# Fitting a minibinder to a bacterial ThiS family protein

The surface this binder covers is mostly loops. Stretches near both ends of the target, a bacterial ThiS family protein, and a segment rich in serine and threonine surround a hydrophobic patch on its strands. The 81-residue helical binder lays its fourth helix across this surface, flanked by its first and third.

Target sequence: MRINLKSNYLLLGSINIDSIDLDVAEITLKELVRIISNRSTTSASLEYLNSDGTKLQPVFEVHVNGRILDLCENGVDTVLRDRDTVDFYLEPPYGG

Starting binder: SSFFRRYQRLLRNAGKLDASDVDEIKQLARELGEEVAKKSPKLRKKASDLLKEIEDADIEEALELLDAIMILFIMFMMYAQ

This is the structural model for those sequences.
């Protein structure tokens, strides 16, 4: 499957990343962020999930196909399919 | 906001960054990390650990460290509210 990625920060620290290819037909958002975290090349992995893995950390806002995750009934268990778009935003206090 | 604006300028040029840009990336990461370490007892250890890795980082590693440190900075600002 292919997931389209957008961000307002350097996702994976890579230049020009705008998609990720996965050898599965579907995954959850939780599984996607775990894959992204595991591809870090430094000891500083990005922790997207809270300690029990049930929610995103508050610094992140995520949209799935343009819909804010807070409006998705399954939260981080939202199922992603081929060519879905996931937008990742850092939430600075003044949007700046 | 000047930190986030500088960070956004680097993002807009991310496709054009090379080894000559690594000093600018490291400088921003140091400034952010030192601010967090100075002002946030809660995040100080994590910021300090990230700052130790920046010294010998290549451009890819420096970008990832900058991301991690920017996230700590935003967390610090959120906790300060």
């Amino acid at each position: 499957m292919r997931i389209n990625l957008k961000s307002n920060y350097l996702l994976l620290g890579s230049i020009n990343i705008d998609s990720i290819d996965l050898d599965v037909a579907e995954i959850t958002l939780k599984e996607l962020v775990r894959i992204i975290s595991n591809r870090s090349t430094t000891s500083a992995s990005l922790e997207y999930l809270n300690s029990d893995g049930t929610k995103l950390q508050p610094v992140f806002e995520v949209h799935v196909n343009g819909r804010i995750l807070d409006l998705c009934e399954n939260g981080v268990d939202t199922v992603l399919r081929d060519r879905d778009t996931v937008d990742f935003y850092l939430e600075p206090p003044y949007g700046g | 906001s000047s930190f986030f604006r500088r960070y956004q300028r680097l993002l807009r040029n991310a496709g054009k960054l090379d080894a000559s840009d690594v000093d600018e990336i490291k400088q921003l990461a140091r400034e952010l990390g030192e601010e967090v370490a100075k002002k946030s007892p809660k995040l100080r250890k994590k910021a300090s650990d990230l700052l130790k890795e920046i010294e010998d980082a290549d451009i890819e590693e420096a970008l990832e460290l900058l991301d991690a440190i920017m996230i700590l900075f935003i967390m610090f600002m959120m906790y300060a509210q």

Every structure and binding outcome here is a prediction, with no laboratory measurement behind it. Each candidate carries replacements in the binder and is compared with the reference, the best design up to that point.

## The fourth helix and its neighbors

The first candidate combines Ile74→Phe and Met78→Tyr in helix 4. Ile74 rests on the target's Val59, Leu90 and Pro92, and Met78 on its Pro58 and Val59. Predicted binding is essentially unchanged. The phenylalanine adds target Glu91, while the tyrosine trades Val59 for Pro93, so the rings seem to fit without adding much.

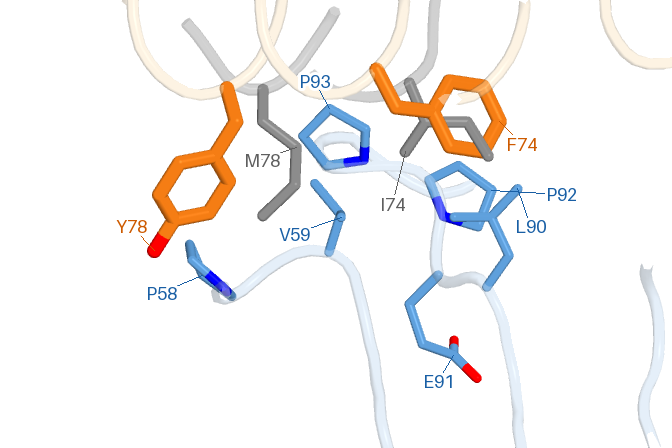
Ile74→Phe and Met78→Tyr near target Pro58, Val59 and Leu90 to Pro93, with old side chains gray, new ones orange and target residues blue. The close-ups each come from a single predicted structure, whose polar contacts are dashed; the description keeps to bonds found in a majority of the models.

Phe4→Ile, Leu63→Ala and Met75→Leu alter residues that touch the target's Pro92, Leu10 and Val59, respectively. Predicted affinity falls sharply. No reliable bound structure emerges, so lost hydrophobic surface is only a plausible explanation.

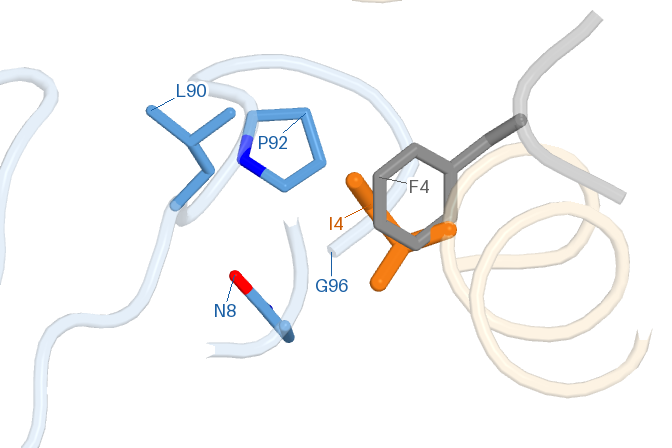
Phe4→Ile beside target Asn8, Leu90 and Pro92.

Next come Ile71→Phe and Met78→Leu. Ile71 sits on the hydrophobic patch, formed by the target's Leu46, Phe60 and Leu90, with Met78 at its edge. This candidate is expected to be a weaker binder. Its placement is uncertain, though a rigid ring might crowd the patch.

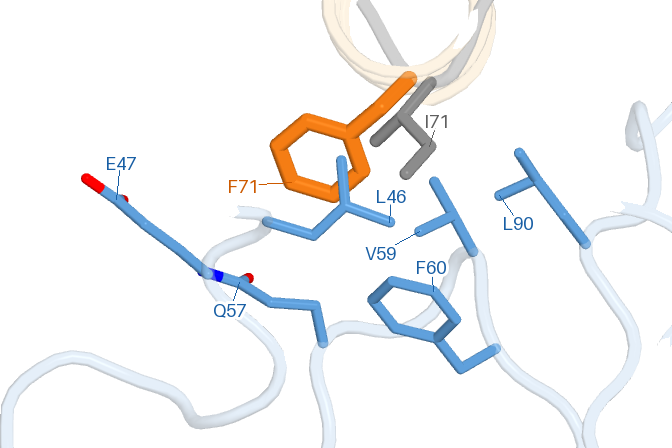
Ile71→Phe among target Leu46, Phe60 and Leu90.

Glu60→Arg and Glu64→Arg reverse two charges. Glu60 has no lasting contact, whereas Glu64 touches target Gly13 and hydrogen-bonds to Thr41 and the Thr42 backbone. Predicted binding is reduced. Arginine cannot accept hydrogen bonds as glutamate does, but the model is too uncertain to establish that as the cause.

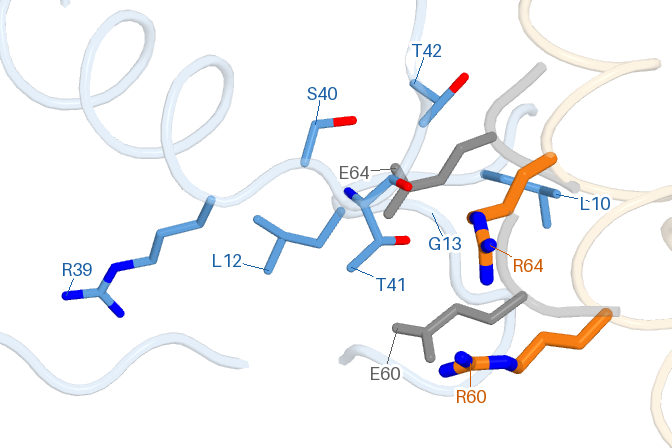
Glu60→Arg and Glu64→Arg near target Gly13 and Arg39 to Thr42.

Glu61→Gln changes a neighbor of target Thr42, and Ile71→Gly removes the side chain on the hydrophobic patch. The pair is expected to reduce affinity. The binder finds no dependable position; glycine may both leave a hollow and loosen the helix.

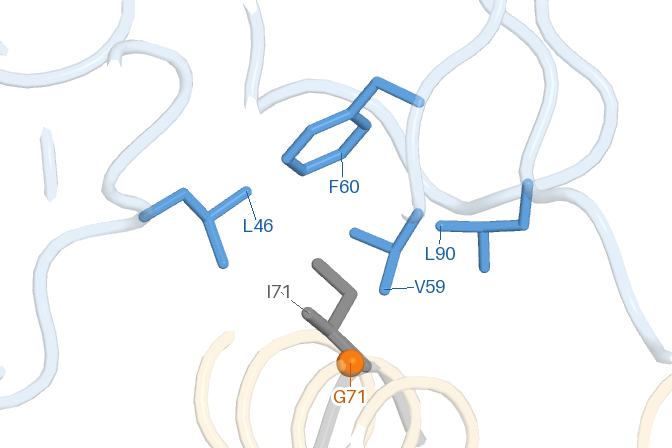
Ile71→Gly, laid onto the earlier design's pose, with target Leu46, Val59, Phe60 and Leu90.

## The first helix and the target's N-terminal loop

Tyr7→Arg and Gln81→Glu replace residues that only graze the target, at Asn8 to Leu10 and at Pro93, respectively. The candidate is predicted to bind worse. Its docking is unresolved, and such light contacts do not explain the loss.

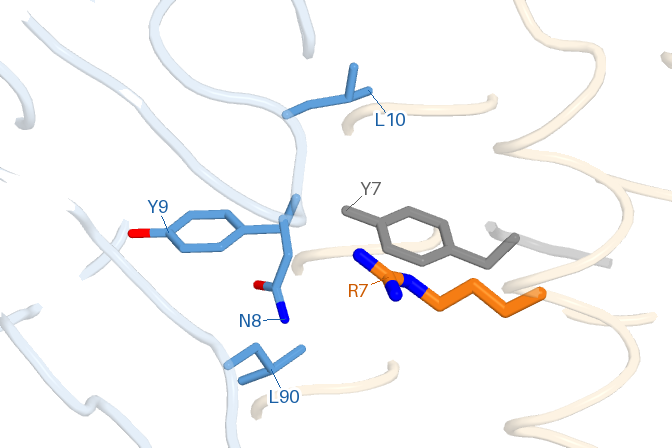
Tyr7→Arg beside target Asn8, Tyr9 and Leu10.

Phe4→Trp enlarges the ring against target Pro92. With it comes Asp67→Thr, where the aspartate lies against the target's Tyr9 and Leu10 and hydrogen-bonds to the Leu10 backbone. Predicted affinity rises substantially, and this becomes the reference. Trp4 spreads across the target's Asn8, Leu90, Pro92 and Pro93, while Thr67 keeps the packing without the hydrogen bond. A broader ring and one less charge beside nonpolar residues could both help.

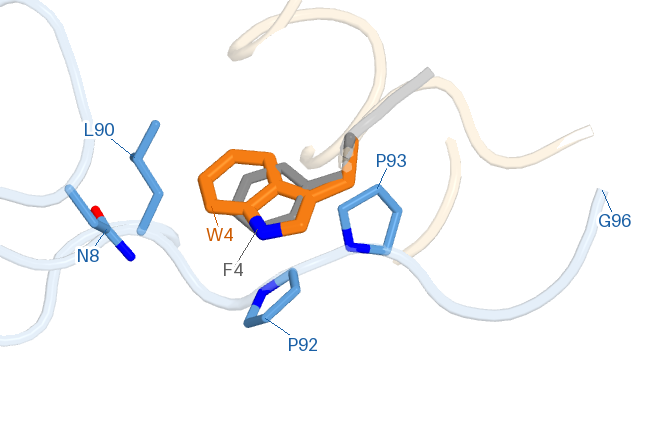
Phe4→Trp with target Asn8, Leu90, Pro92 and Pro93.

Gly15→Phe adds a ring to a binder loop that brushes target Ile15, and Glu53→Tyr replaces helix 3's hydrogen-bond partner for target Ser43. Predicted binding is greatly reduced. With no trustworthy structure, neither ring can be singled out.

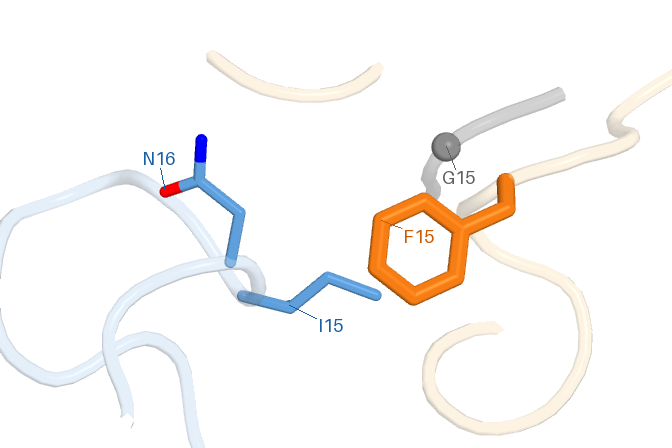
Gly15→Phe near target Ile15 and Asn16.

Gly15→Ile is paired with Leu63→Tyr, whose leucine now leans on target Ile15. Predicted affinity holds about steady, and the reference stays. The new isoleucine meets target Asn16 and the tyrosine keeps the leucine's contact, suggesting that this rim has room for some bulk.

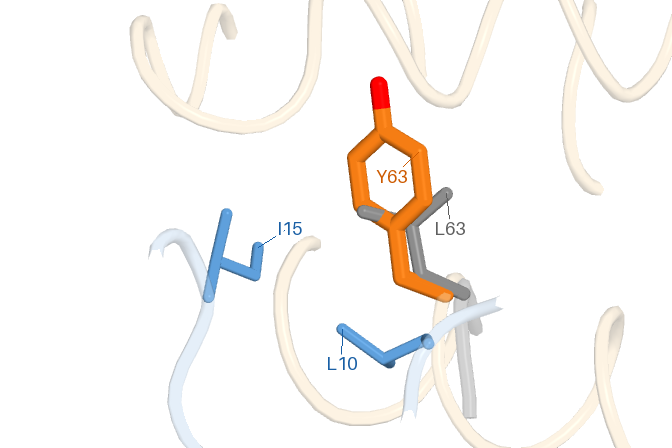
Leu63→Tyr beside target Leu10 and Ile15.

## The serine- and threonine-rich loop and the central patch

Leu50→Tyr, Glu53→Arg and Glu64→Arg all face the polar loop. Leu50 touches target Ala44, Glu53 bonds to Ser43, and Glu64 now bonds to Ser40 and Thr41. Predicted binding is about the same. Tyr50 loses contact, Arg53 only skims Ser43, and Arg64 bonds to the target's Gly13 backbone instead. The glutamates' hydrogen bonds therefore look replaceable in this setting.

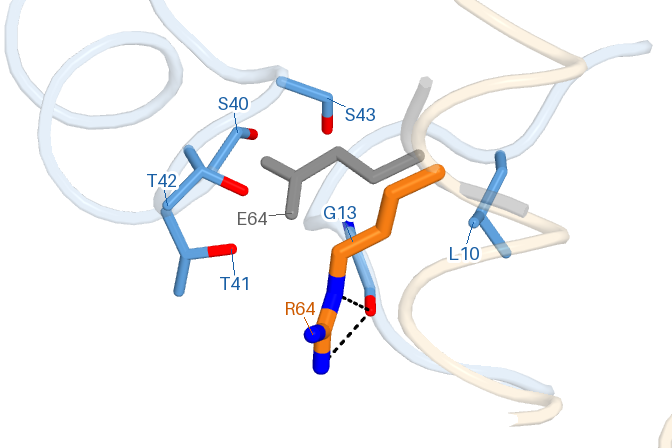
Glu64→Arg with target Gly13 and Ser40 to Ser43.

Trp4→Asn shrinks the side chain lying against the target's Pro92 and Pro93, while Ile71→Tyr enlarges the one on its hydrophobic patch. Predicted affinity falls. Tyr71 keeps the patch contacts and bonds to the target's Glu47 backbone, but Asn4 no longer holds on. Losing the tryptophan's packing is a likely cause, though the tyrosine may contribute.

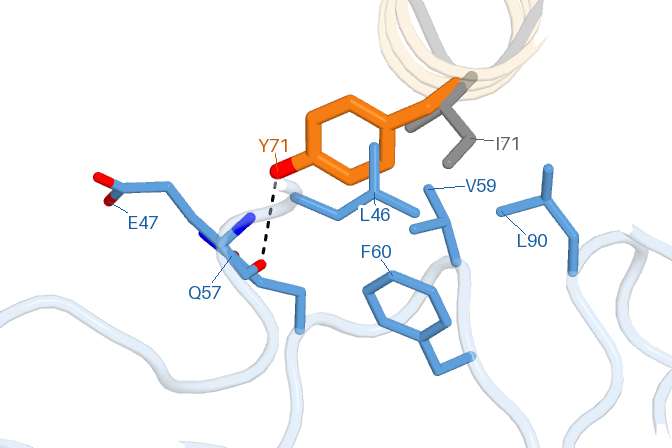
Ile71→Tyr with target Leu46, Glu47, Phe60 and Leu90.

Leu50→Ala trims the contact with target Ala44, and Ile74→Phe revisits a residue now on the target's Val59, Leu90 and Pro93. Predicted binding is effectively unchanged. Ala50 falls out of reach and binder Lys46 forms a salt bridge with target Glu47. Phe74 adds the target's Glu91 and Pro92 as Trp4 loses Pro93, so gains and losses may cancel.

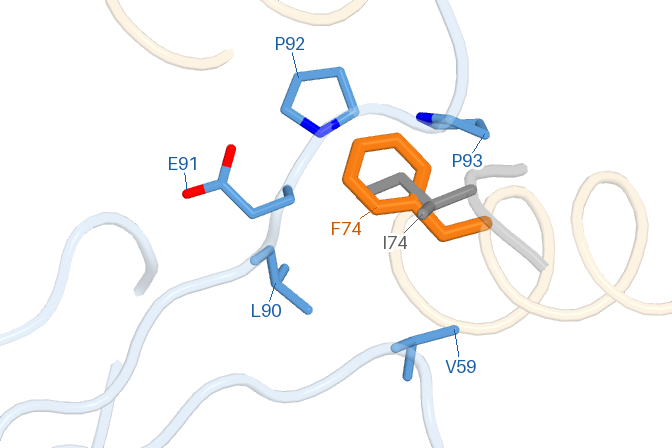
Ile74→Phe against target Val59 and Leu90 to Pro93.

Glu53→Arg returns with Leu65→Gln and Ile74→Leu, affecting contacts with target Ser43, Thr42 and the Val59 area, respectively. The result is expected to be a weaker binder. Leu74 retains the isoleucine's partners, but Arg53 and Gln65 make only glancing contact, and binder Leu50 and Glu61 also let go. A looser hold on the polar loop may be responsible.

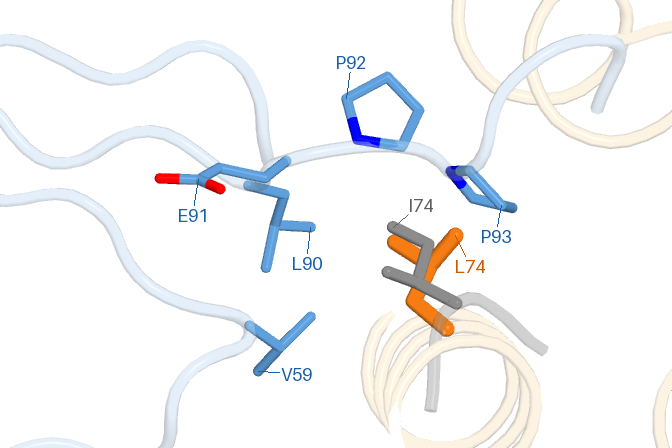
Ile74→Leu against target Val59 and Leu90 to Pro93.

Ala14→Thr, Glu61→Asp and Ile74→Val modify residues touching target Ile15, Thr42 and the Val59 area, respectively. Predicted affinity scarcely moves. Thr14 makes only faint contact, Asp61 gains a hydrogen bond to target Thr41, and Val74 keeps the same partners, apparently a tolerable shortening.

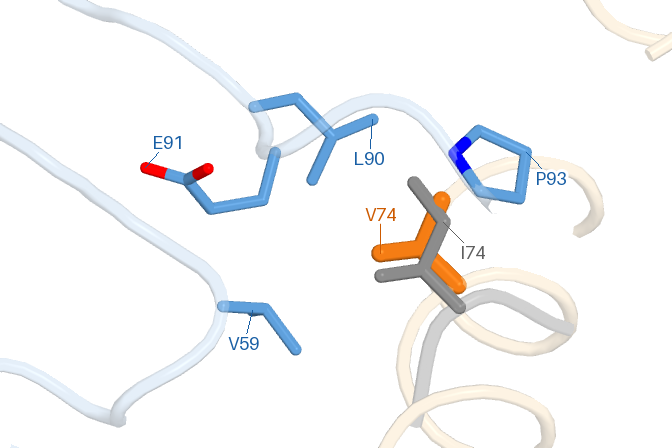
Ile74→Val with target Val59, Leu90 and Pro93.

Leu50→Ala now joins Ala68→Val and Ile71→Thr. Leu50 and Ala68 both touch target Ala44, and Ile71 covers its Leu46, Val59, Phe60 and Leu90. Predicted binding is improved, and all three enter the reference. Val68 extends to the target's Ser45 and Leu46, Thr71 keeps Leu46 and Leu90, and Ala50 withdraws as the salt bridge to Glu47 reappears. Redistributing bulk may seat the helix better, though no replacement is tested alone.

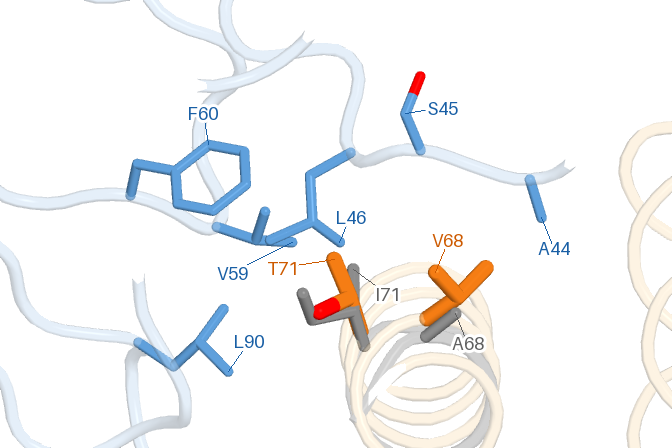
Ile71→Thr and Ala68→Val with target Ala44 to Leu46, Phe60 and Leu90.

Phe3→Tyr changes a residue with no consistent target contact, and Glu53→Asn shortens the partner of target Ser43. Predicted binding is practically unchanged. Tyr3 stays clear and Asn53 loses the hydrogen bonds, which again appear dispensable.

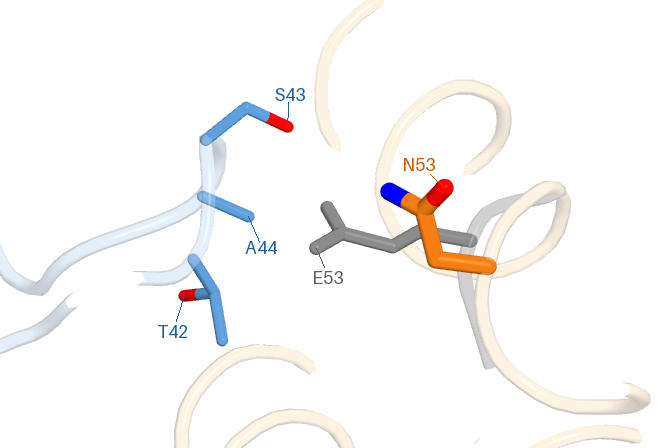
Glu53→Asn near target Thr42, Ser43 and Ala44.

## Around the target's C-terminal tail

Tyr7→Phe removes the hydroxyl from a residue that now touches target Tyr9 and bonds to the Leu10 backbone. Met78→Pro replaces the contact with the target's Pro58 and Val59. The pair is expected to reduce affinity severely. Phe7 keeps Tyr9 and reaches Leu90 but loses the bond, and Pro78 only brushes target Tyr94. Proline may also distort helix 4, so either change could be costly.

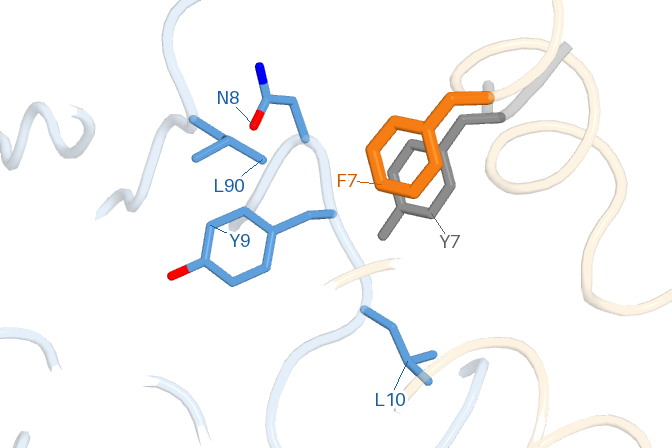
Tyr7→Phe with target Tyr9, Leu10 and Leu90.

Phe3→Tyr, again at a position out of contact, is combined with Met77→Gln, whose methionine lightly touches the target's Pro93 and Tyr94. This candidate is predicted to bind better and becomes the reference. Gln77 settles against both and hydrogen-bonds to the Tyr94 backbone, while binder Ser2 and Tyr3 form backbone bonds with target Gly95. Since Tyr3 made no such contact earlier, the glutamine may help position the tail.

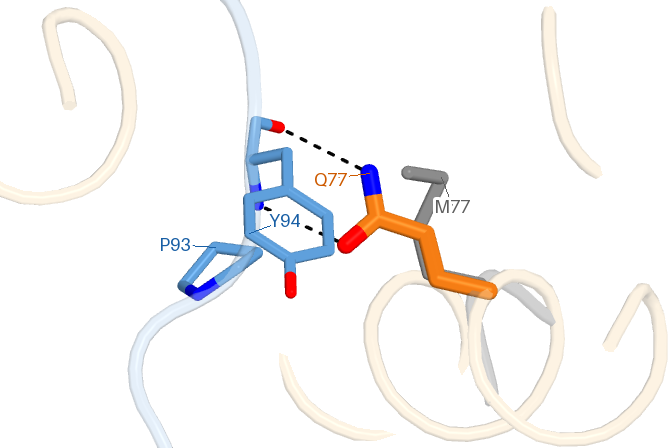
Met77→Gln beside target Pro93 and Tyr94.

Ile74→Phe and Met78→Tyr are tried on this reference, where Ile74 touches the target's Val59, Leu90 and Pro93, and Met78 its Pro58 and Val59. Predicted affinity falls. Phe74 gains Glu91 and Pro92, but Tyr78 keeps only Pro58, and the backbone bonds to target Gly95 vanish. Rings that were neutral at the start may now displace the tail.

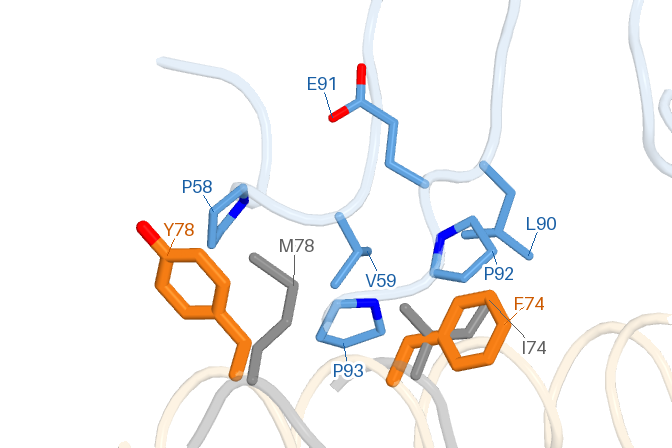
Ile74→Phe and Met78→Tyr with target Pro58, Val59 and Leu90 to Pro93.

## What the target wants

The best design carries Phe3→Tyr, Phe4→Trp, Leu50→Ala, Asp67→Thr, Ala68→Val, Ile71→Thr and Met77→Gln. It is predicted to bind far better than the starting binder, with a confidently modelled interface.

Final binder: SSYWRRYQRLLRNAGKLDASDVDEIKQLARELGEEVAKKSPKLRKKASDALKEIEDADIEEALELLTVIMTLFIMFQMYAQ

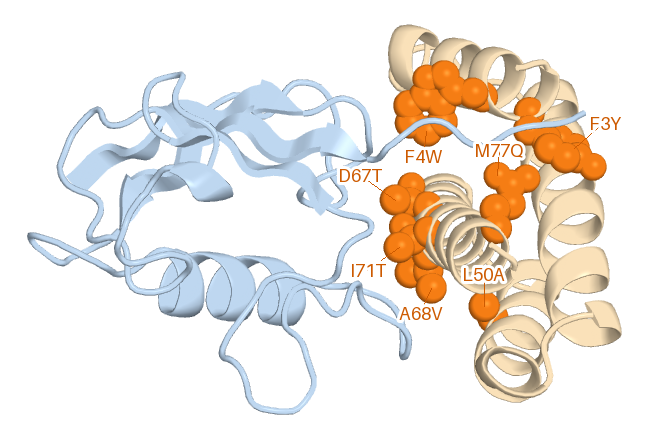
The final complex, with the target pale blue, the binder pale orange and side chains that differ from the start as orange spheres.

Because the replacements came in groups, preferences at single positions are inferences. In helix 1, the predictions favor a broad aromatic at position 4 against the target's prolines, and tyrosine at 7 to reach its Leu10 backbone.

Along helix 4, they favor compact, branched side chains: threonine at 67 by the target's Tyr9 and Leu10, valine at 68 and threonine at 71 by its Leu46, and isoleucine at 74 by its Val59 and Leu90. Met78 covers the target's Pro58 and Val59, while Gln77, with Tyr3, holds the tail through its backbone. The hydrogen bonds from binder positions 53 and 64 look more negotiable.

The predictions argue against a small residue at position 4, glycine or a ring at 71, proline at 78, and paired rings at 74 and 78 once the target's tail is engaged.